A tryptophan stands midway along the target strand that this binder is modelled to pair with, beside a helix rich in nonpolar side chains. The target is ModE, a DNA-binding transcriptional regulator from an unclassified Syntrophorhabdus, and the sequence may represent just one domain.

Target sequence: MEIHFDVWLDHQGKAFGEECFRLLEAVETTGSLNKAAAEVNLSYGGVLRVLRRSEERLGFALLERRIGGSSGGGSRLTPEAMDLMARYRLFTEELLRATRHIYKEHVDLDERSIH

Starting binder, a 63-residue minibinder: ESLYITARVKLEGDNIIVYLKIEVGDKIAYYILVFDENGPPVVYPYYDKDGKNPEKLEEFLKS

Predicted starting complex, target first:
């Protein structure tokens, strides 16, 4: 059985969801917003719009400038963004667990209704 | 068969409120889940105080 999620935090609209979550994951792994954009199949301008929209609705910054080393600067998650990511991961696991339980009850009820 | 889950999540005080739509085939069910800081979520089948009004949740999820 396949499971398809569309889950978002609503704060005056879609403040944070799977699209932004995957983008921030890509920034965590690549250190580069431009590389992250390629990984999530968005243009650089598209990535900036996603981030700006989420930051406006959340009320805090998601990225900060990485202080340069041998390769210069880049991007990394703010402490606020890291906390949001950790909470989102935990919450989506809990939501999936609750939904699987409800699914068992929903399927059982529908089978009785059919007969 | 595929299970489609649509969830709009709102933070209200110390609670997380989830407006949940579950689809399997042509069957659809709606729930409200309340996660507080203690234990598993409380699950409510969506209804108004008289147990009628799935249309309001559907309309809410579309907004």
């Amino acid at each position: 059985m396949e499971i398809h999620f569309d889950v978002w935090l609503d704060h005056q609209g879609k403040a944070f969801g799977e699209e932004c979550f995957r983008l921030l994951e890509a920034v965590e792994t690549t250190g580069s917003l431009n590389k992250a954009a390629a990984e999530v199949n968005l243009s650089y301008g598209g990535v900036l719009r996603v981030l700006r929209r989420s930051e406006e609705r959340l009320g805090f910054a998601l990225l900060e400038r990485r202080i340069g080393g041998s390769s210069g600067g880049g991007s990394r998650l703010t402490p606020e963004a890291m906390d949001l990511m950790a909470r989102y991961r935990l919450f989506t696991e809990e939501l999936l667990r609750a939904t699987r339980h409800i699914y068992k009850e929903h399927v059982d009820l529908d089978e009785r209704s059919i007969h | 068969e595929s299970l489609y889950i649509t969830a709009r999540v709102k933070l209200e005080g110390d609670n997380i409120i989830v407006y949940l739509k579950i689809e399997v085939g042509d069957k659809i069910a709606y729930y409200i889940l309340v996660f507080d800081e203690n234990g598993p979520p409380v699950v409510y089948p969506y209804y108004d105080k008289d147990g009628k009004n799935p249309e309001k949740l559907e309309e809410f999820l579309k907004s």

All structures and outcomes here come from computation, and no affinity has been measured.

The binder's first strand forms backbone hydrogen bonds with target Glu2, His4, Asp6, Trp8 (that tryptophan) and Asp10. Its other strands cover the target helix from Phe91 to Tyr103. Every substitution below is in the binder, and each design is built on the running best and compared with it.

## Design 1: position 5

Ile5 to Val is predicted to improve binding. Both side chains branch at the beta carbon, which suits a strand. Valine keeps the backbone bonds to target His4 and Asp6 and the contacts with Phe5 and Thr99, while binder Ile22 loses touch with Thr99. These contacts do not explain the gain. Val5 enters the running best.

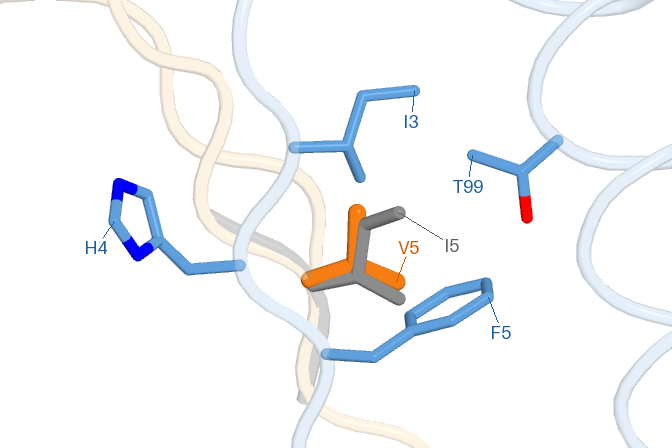
Ile5 to Val near target Ile3, His4, Phe5 and Thr99, with the old side chain gray, the new one orange and target residues blue. Throughout, dashed lines are the polar contacts of just the one model drawn; the discussion ignores those that don't recur across predictions.

## Design 2: positions 5 and 31

Val5 to Ile with Tyr31 to Phe is predicted to be neutral. Isoleucine restores the earlier arrangement around target Thr99. Phe31, lacking tyrosine's hydroxyl, still meets target Ile102 and also reaches His106 and Val107. A gain there may offset the return of isoleucine, but Phe31 is not tested alone. Neither substitution is kept.

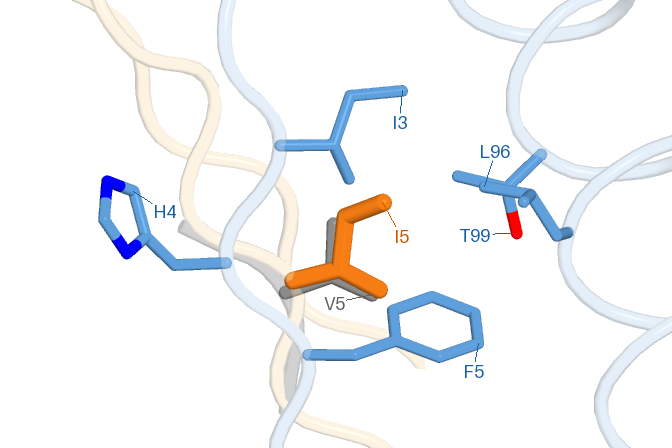
Val5 to Ile, with target Ile3, His4, Phe5, Leu96 and Thr99.

## Design 3: positions 9 and 31

With Val9 to Tyr and Tyr31 to Phe, predicted affinity increases. Tyr9 retains valine's backbone bonds and its contacts with target Trp8, Leu9 and Phe91, and the longer ring extends to Val7 and Tyr88. It plausibly fills space between the target's strand and helix. Phe31 adds target His106 to its contact with Ile102. This comparison cannot divide the credit, and both substitutions join the running best.

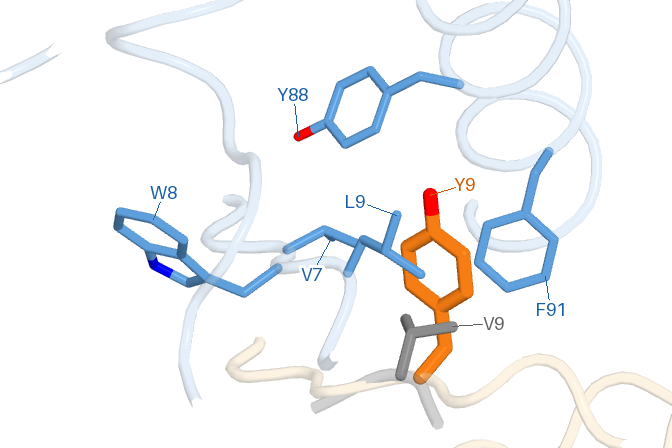
Val9 to Tyr, with target Val7, Trp8, Leu9, Tyr88 and Phe91.

## Design 4: positions 2 and 20

Ser2 to Asp together with Leu20 to Met comes out ahead in the prediction. Serine only grazes target Glu2 and His4, whereas aspartate hydrogen-bonds to His4 and the Glu2 backbone. Leu20 lies at the fringe of target Thr99 and Ile102, while the flexible methionine settles against Leu95. Elsewhere, binder Phe35 gains target Glu94, and Tyr9 loses Tyr88. Either substitution could be responsible, and both are carried forward.

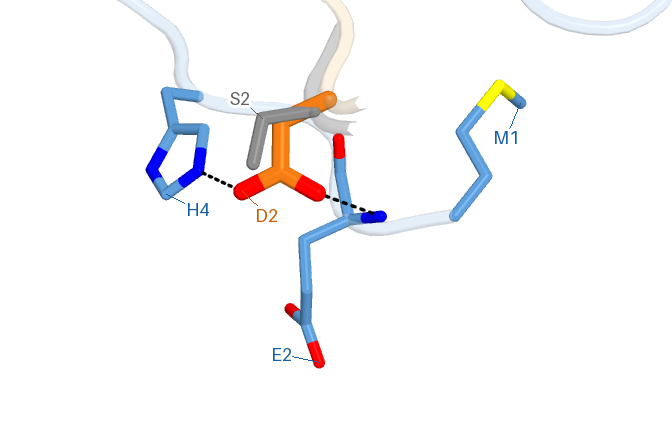
Ser2 to Asp, with target Met1, Glu2 and His4.

## Design 5: positions 8 and 9

When Arg8 to Tyr is combined with Tyr9 to Trp, predicted affinity decreases sharply. Tyr8 still lies against target Trp8 and Asp10 but has no charge to continue arginine's salt bridge with Asp10. Trp9 loses target Val7, and binder Leu11 parts from target Leu9, perhaps because the larger ring fits poorly. Both changes could contribute, and both are dropped.

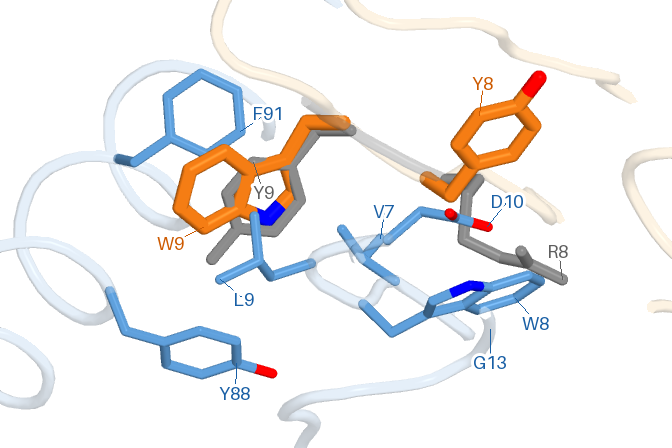
Tyr9 to Trp and Arg8 to Tyr, with target Val7, Trp8, Leu9, Asp10, Gly13, Tyr88 and Phe91.

## Design 6: position 27

Lys27 to Arg leaves predicted affinity essentially unchanged. Lysine has no stable target contact, and arginine only brushes Val107 and Glu111. Exchanging positive side chains this far out probably offers little, and Lys27 stays.

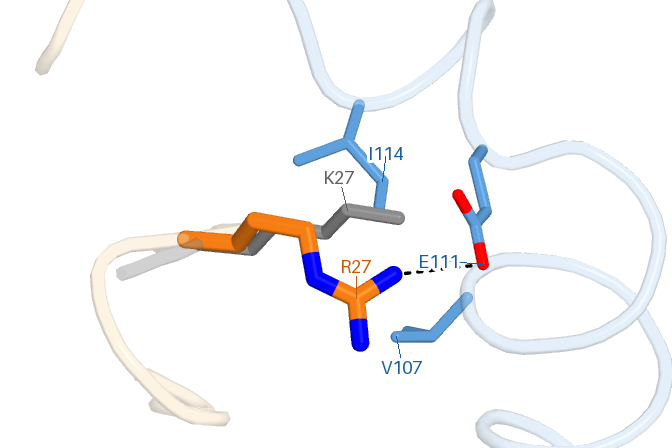
Lys27 to Arg, with target Val107, Glu111 and Ile114.

## Design 7: position 9

Tyr9 to Val is predicted to be deleterious. The backbone bonds survive, as do contacts with target Trp8 and Phe91, but the short side chain misses Val7 and Leu9. This reversal isolates position 9 and shows that tyrosine contributes to the prediction, probably through its reach. Tyr9 is retained.

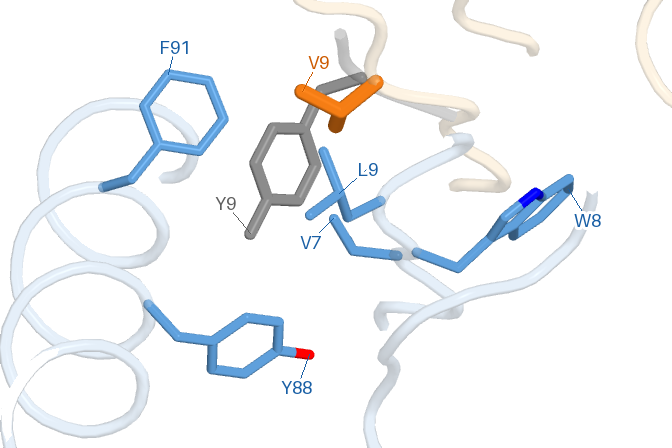
Tyr9 to Val, with target Val7, Trp8, Leu9, Tyr88 and Phe91.

## Design 8: position 4

Tyr4 to Trp makes no appreciable difference to predicted binding. Either ring rests against target His4, and the larger one finds no further partner. The running best is unchanged.

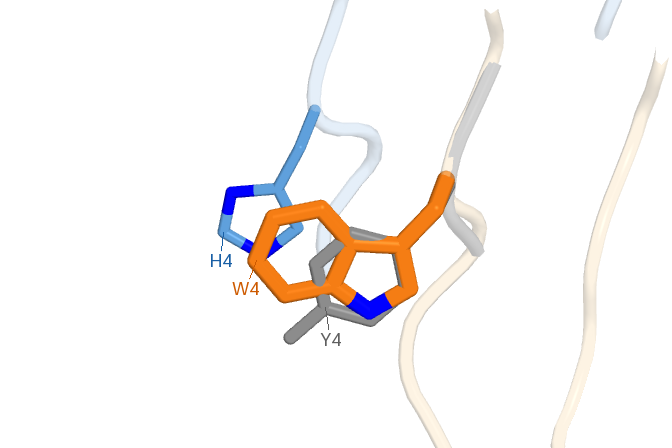
Tyr4 to Trp beside target His4.

## Design 9: positions 27 and 35

Lys27 to Arg paired with Phe35 to Tyr comes out level in the prediction. Arg27 now hydrogen-bonds to the backbone of target Val107. Tyr35 keeps phenylalanine's contacts with target Phe91 and Glu94 and adds a hydrogen bond to Glu94. Such bonds may only repay the cost of displacing water from the polar groups. Neither substitution is adopted.

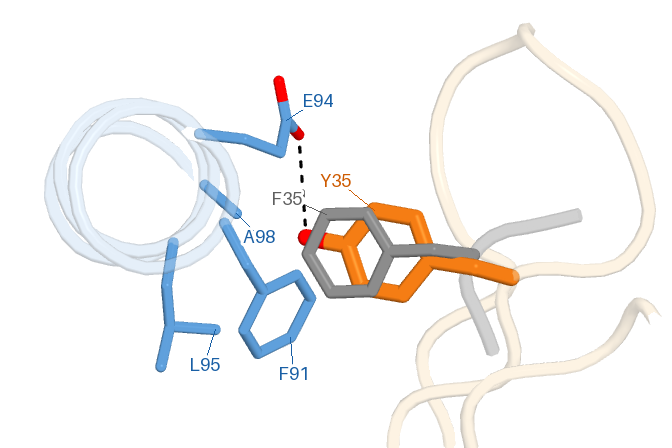
Phe35 to Tyr, with target Phe91, Glu94, Leu95 and Ala98.

## Design 10: position 24

Val24 to Glu is predicted to be neutral. Glutamate preserves valine's contact with target Tyr103 and also hydrogen-bonds to it. The position may be exposed enough to accommodate a charge without profiting from it. Val24 remains.

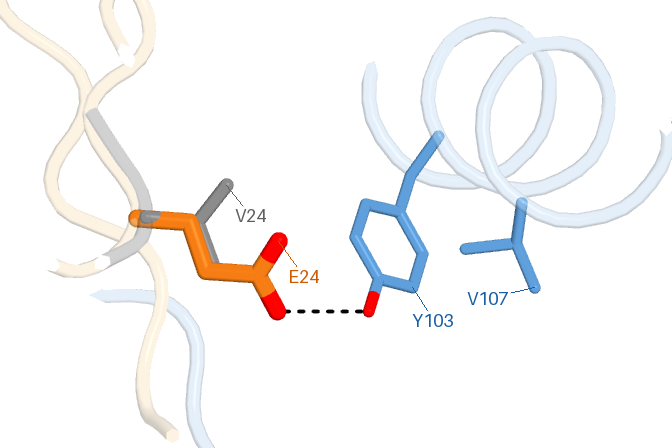
Val24 to Glu, with target Tyr103 and Val107.

## Design 11: position 3

Leu3 to His is predicted to impair binding. Histidine keeps the strand pairing and leucine's contacts with target Met1, Ile3 and Tyr103, and gains a hydrogen bond to Tyr103. However, neighboring binder Asp2 loses its hold on target Glu2. A polar ring probably suits this largely nonpolar patch less well, and Leu3 stays.

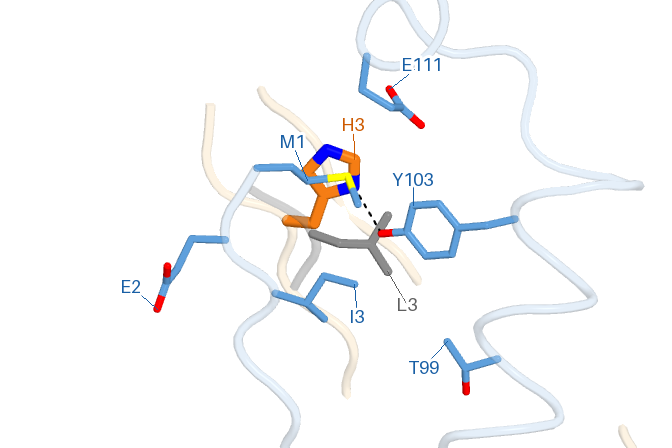
Leu3 to His, with target Met1, Glu2, Ile3, Thr99, Tyr103 and Glu111.

## Design 12: position 20

Met20 to Arg makes the binder far less likely to bind, by the model. Methionine sits against target Leu95, but the arginine design yields no reliable bound arrangement from which to read contacts. The likely difficulty is burying a charge against the nonpolar helix face. Met20 is retained.

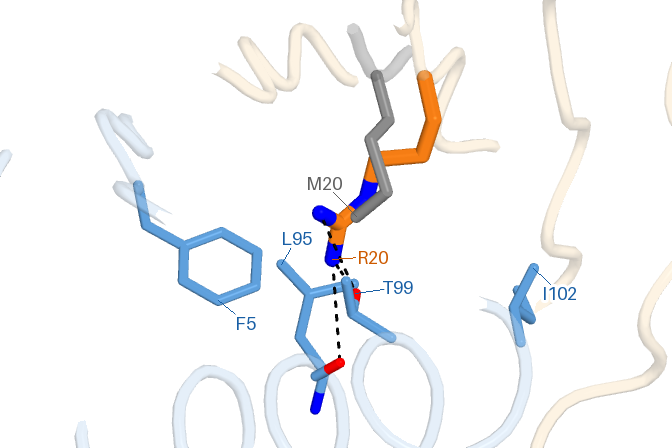
Met20 to Arg, with target Phe5, Leu95, Thr99 and Ile102.

## Design 13: positions 4 and 9

Tyr4 to Trp with Tyr9 to Val comes out behind in the prediction. Trp4 again touches only target His4, and Val9 again falls short of Val7 and Leu9. Given how each behaves alone, the loss probably comes from position 9. Both substitutions are set aside.

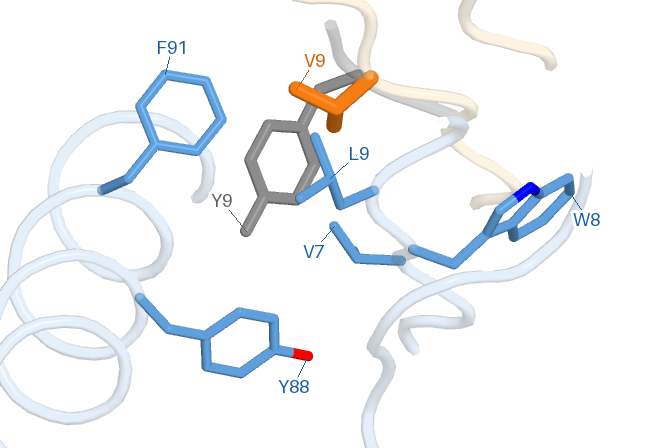
Tyr9 to Val, with target Val7, Trp8, Leu9, Tyr88 and Phe91.

## Design 14: position 3

With Leu3 to Ser, predicted affinity decreases. Serine keeps the backbone bonds and touches target Ile3, but gives up Met1 and trades packing against Tyr103 for a hydrogen bond. As with histidine, that bond does not appear to replace leucine's hydrophobic fit. Leu3 remains.

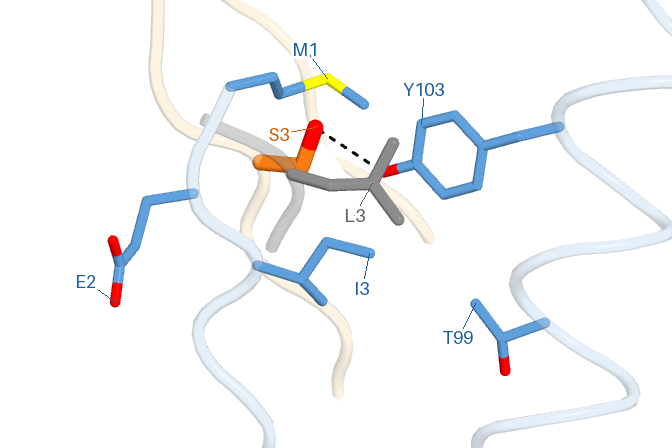
Leu3 to Ser, with target Met1, Glu2, Ile3, Thr99 and Tyr103.

## Design 15: position 8

Arg8 to His is predicted to be deleterious. Histidine still meets target Trp8 and Asp10, but it is shorter and mostly uncharged, and the Asp10 salt bridge disappears. Losing arginine's proximity to the like-charged target Lys14 does not compensate. Tyrosine at this position also lacks the bridge, which suggests that the charge pair matters. Arg8 is kept.

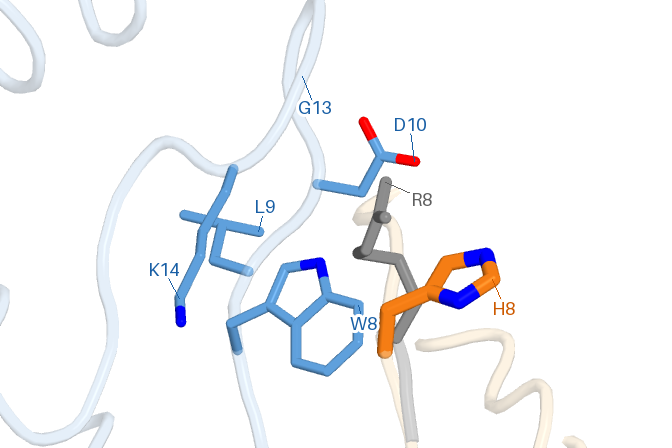
Arg8 to His, with target Trp8, Leu9, Asp10, Gly13 and Lys14.

## Design 16: positions 4 and 35

For Tyr4 to Trp plus Phe35 to Tyr, predicted affinity holds steady. Trp4 lies on target His4 as tyrosine does, and Tyr35 again adds a hydrogen bond to target Glu94. Both positions seem to tolerate a similar aromatic side chain, and the running best stands.

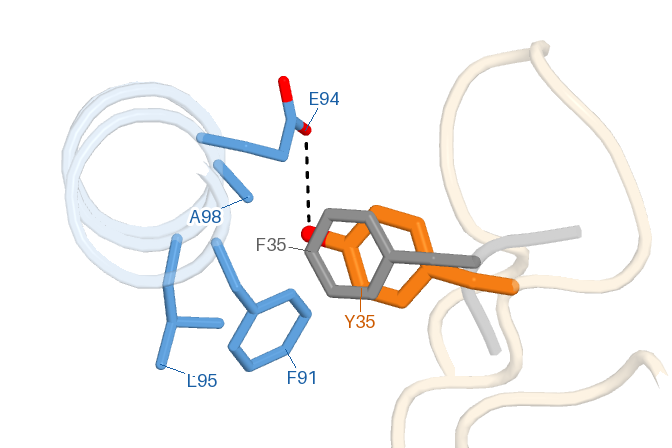
Phe35 to Tyr, with target Phe91, Glu94, Leu95 and Ala98.

## Design 17: position 43

Val43 to His is predicted to impair binding. Histidine keeps valine's contact with target Ile102 and hydrogen-bonds to Glu105, but binder Phe31 loses target Val107 and binder Pro41 loses Ala98. The bulkier, polar ring may disturb how the sheet sits on the helix. Val43 stays.

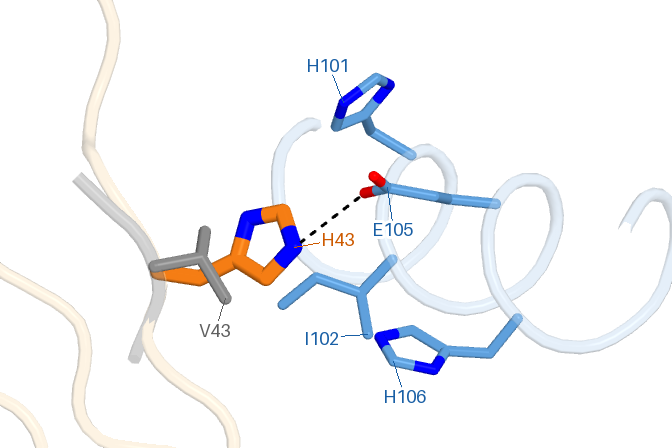
Val43 to His, with target His101, Ile102, Glu105 and His106.

## The overall best

Design 4 is the overall best, far ahead of the start in the prediction and with a confidently modelled interface. It carries Ser2 to Asp, Ile5 to Val, Val9 to Tyr, Leu20 to Met and Tyr31 to Phe.

Final sequence: EDLYVTARYKLEGDNIIVYMKIEVGDKIAYFILVFDENGPPVVYPYYDKDGKNPEKLEEFLKS

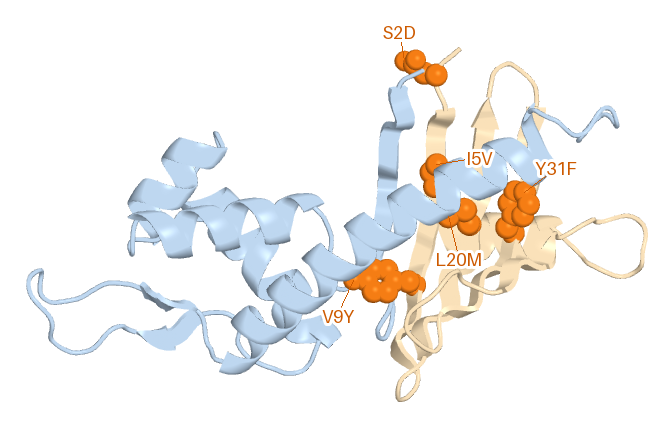
The whole final complex, with the target pale blue, the binder pale orange and side chains that differ from the start as orange spheres.

## What this target wants

The predictions favor a binder strand paired with the target from Glu2 to Asp10. Along that strand, they prefer leucine at binder position 3, valine at 5, arginine at 8 to pair with target Asp10, and tyrosine at 9 to span target Val7, Leu9 and Phe91.

Against the target helix, the favored design is nonpolar, with Met20 on target Leu95 and with Phe31 and Val43 on target Ile102. Binder Asp2, Met20 and Phe31 each arrive alongside another substitution, so their individual benefits remain uncertain. Binder positions 4, 24, 27 and 35 accept the alternatives tried without predicted gain.

The predictions argue against putting arginine at binder position 20, polar side chains at 3 or histidine at 43, and against shrinking Tyr9 or giving up the Arg8 salt bridge. On this surface, they favor preserving nonpolar packing over trading it for an extra hydrogen bond.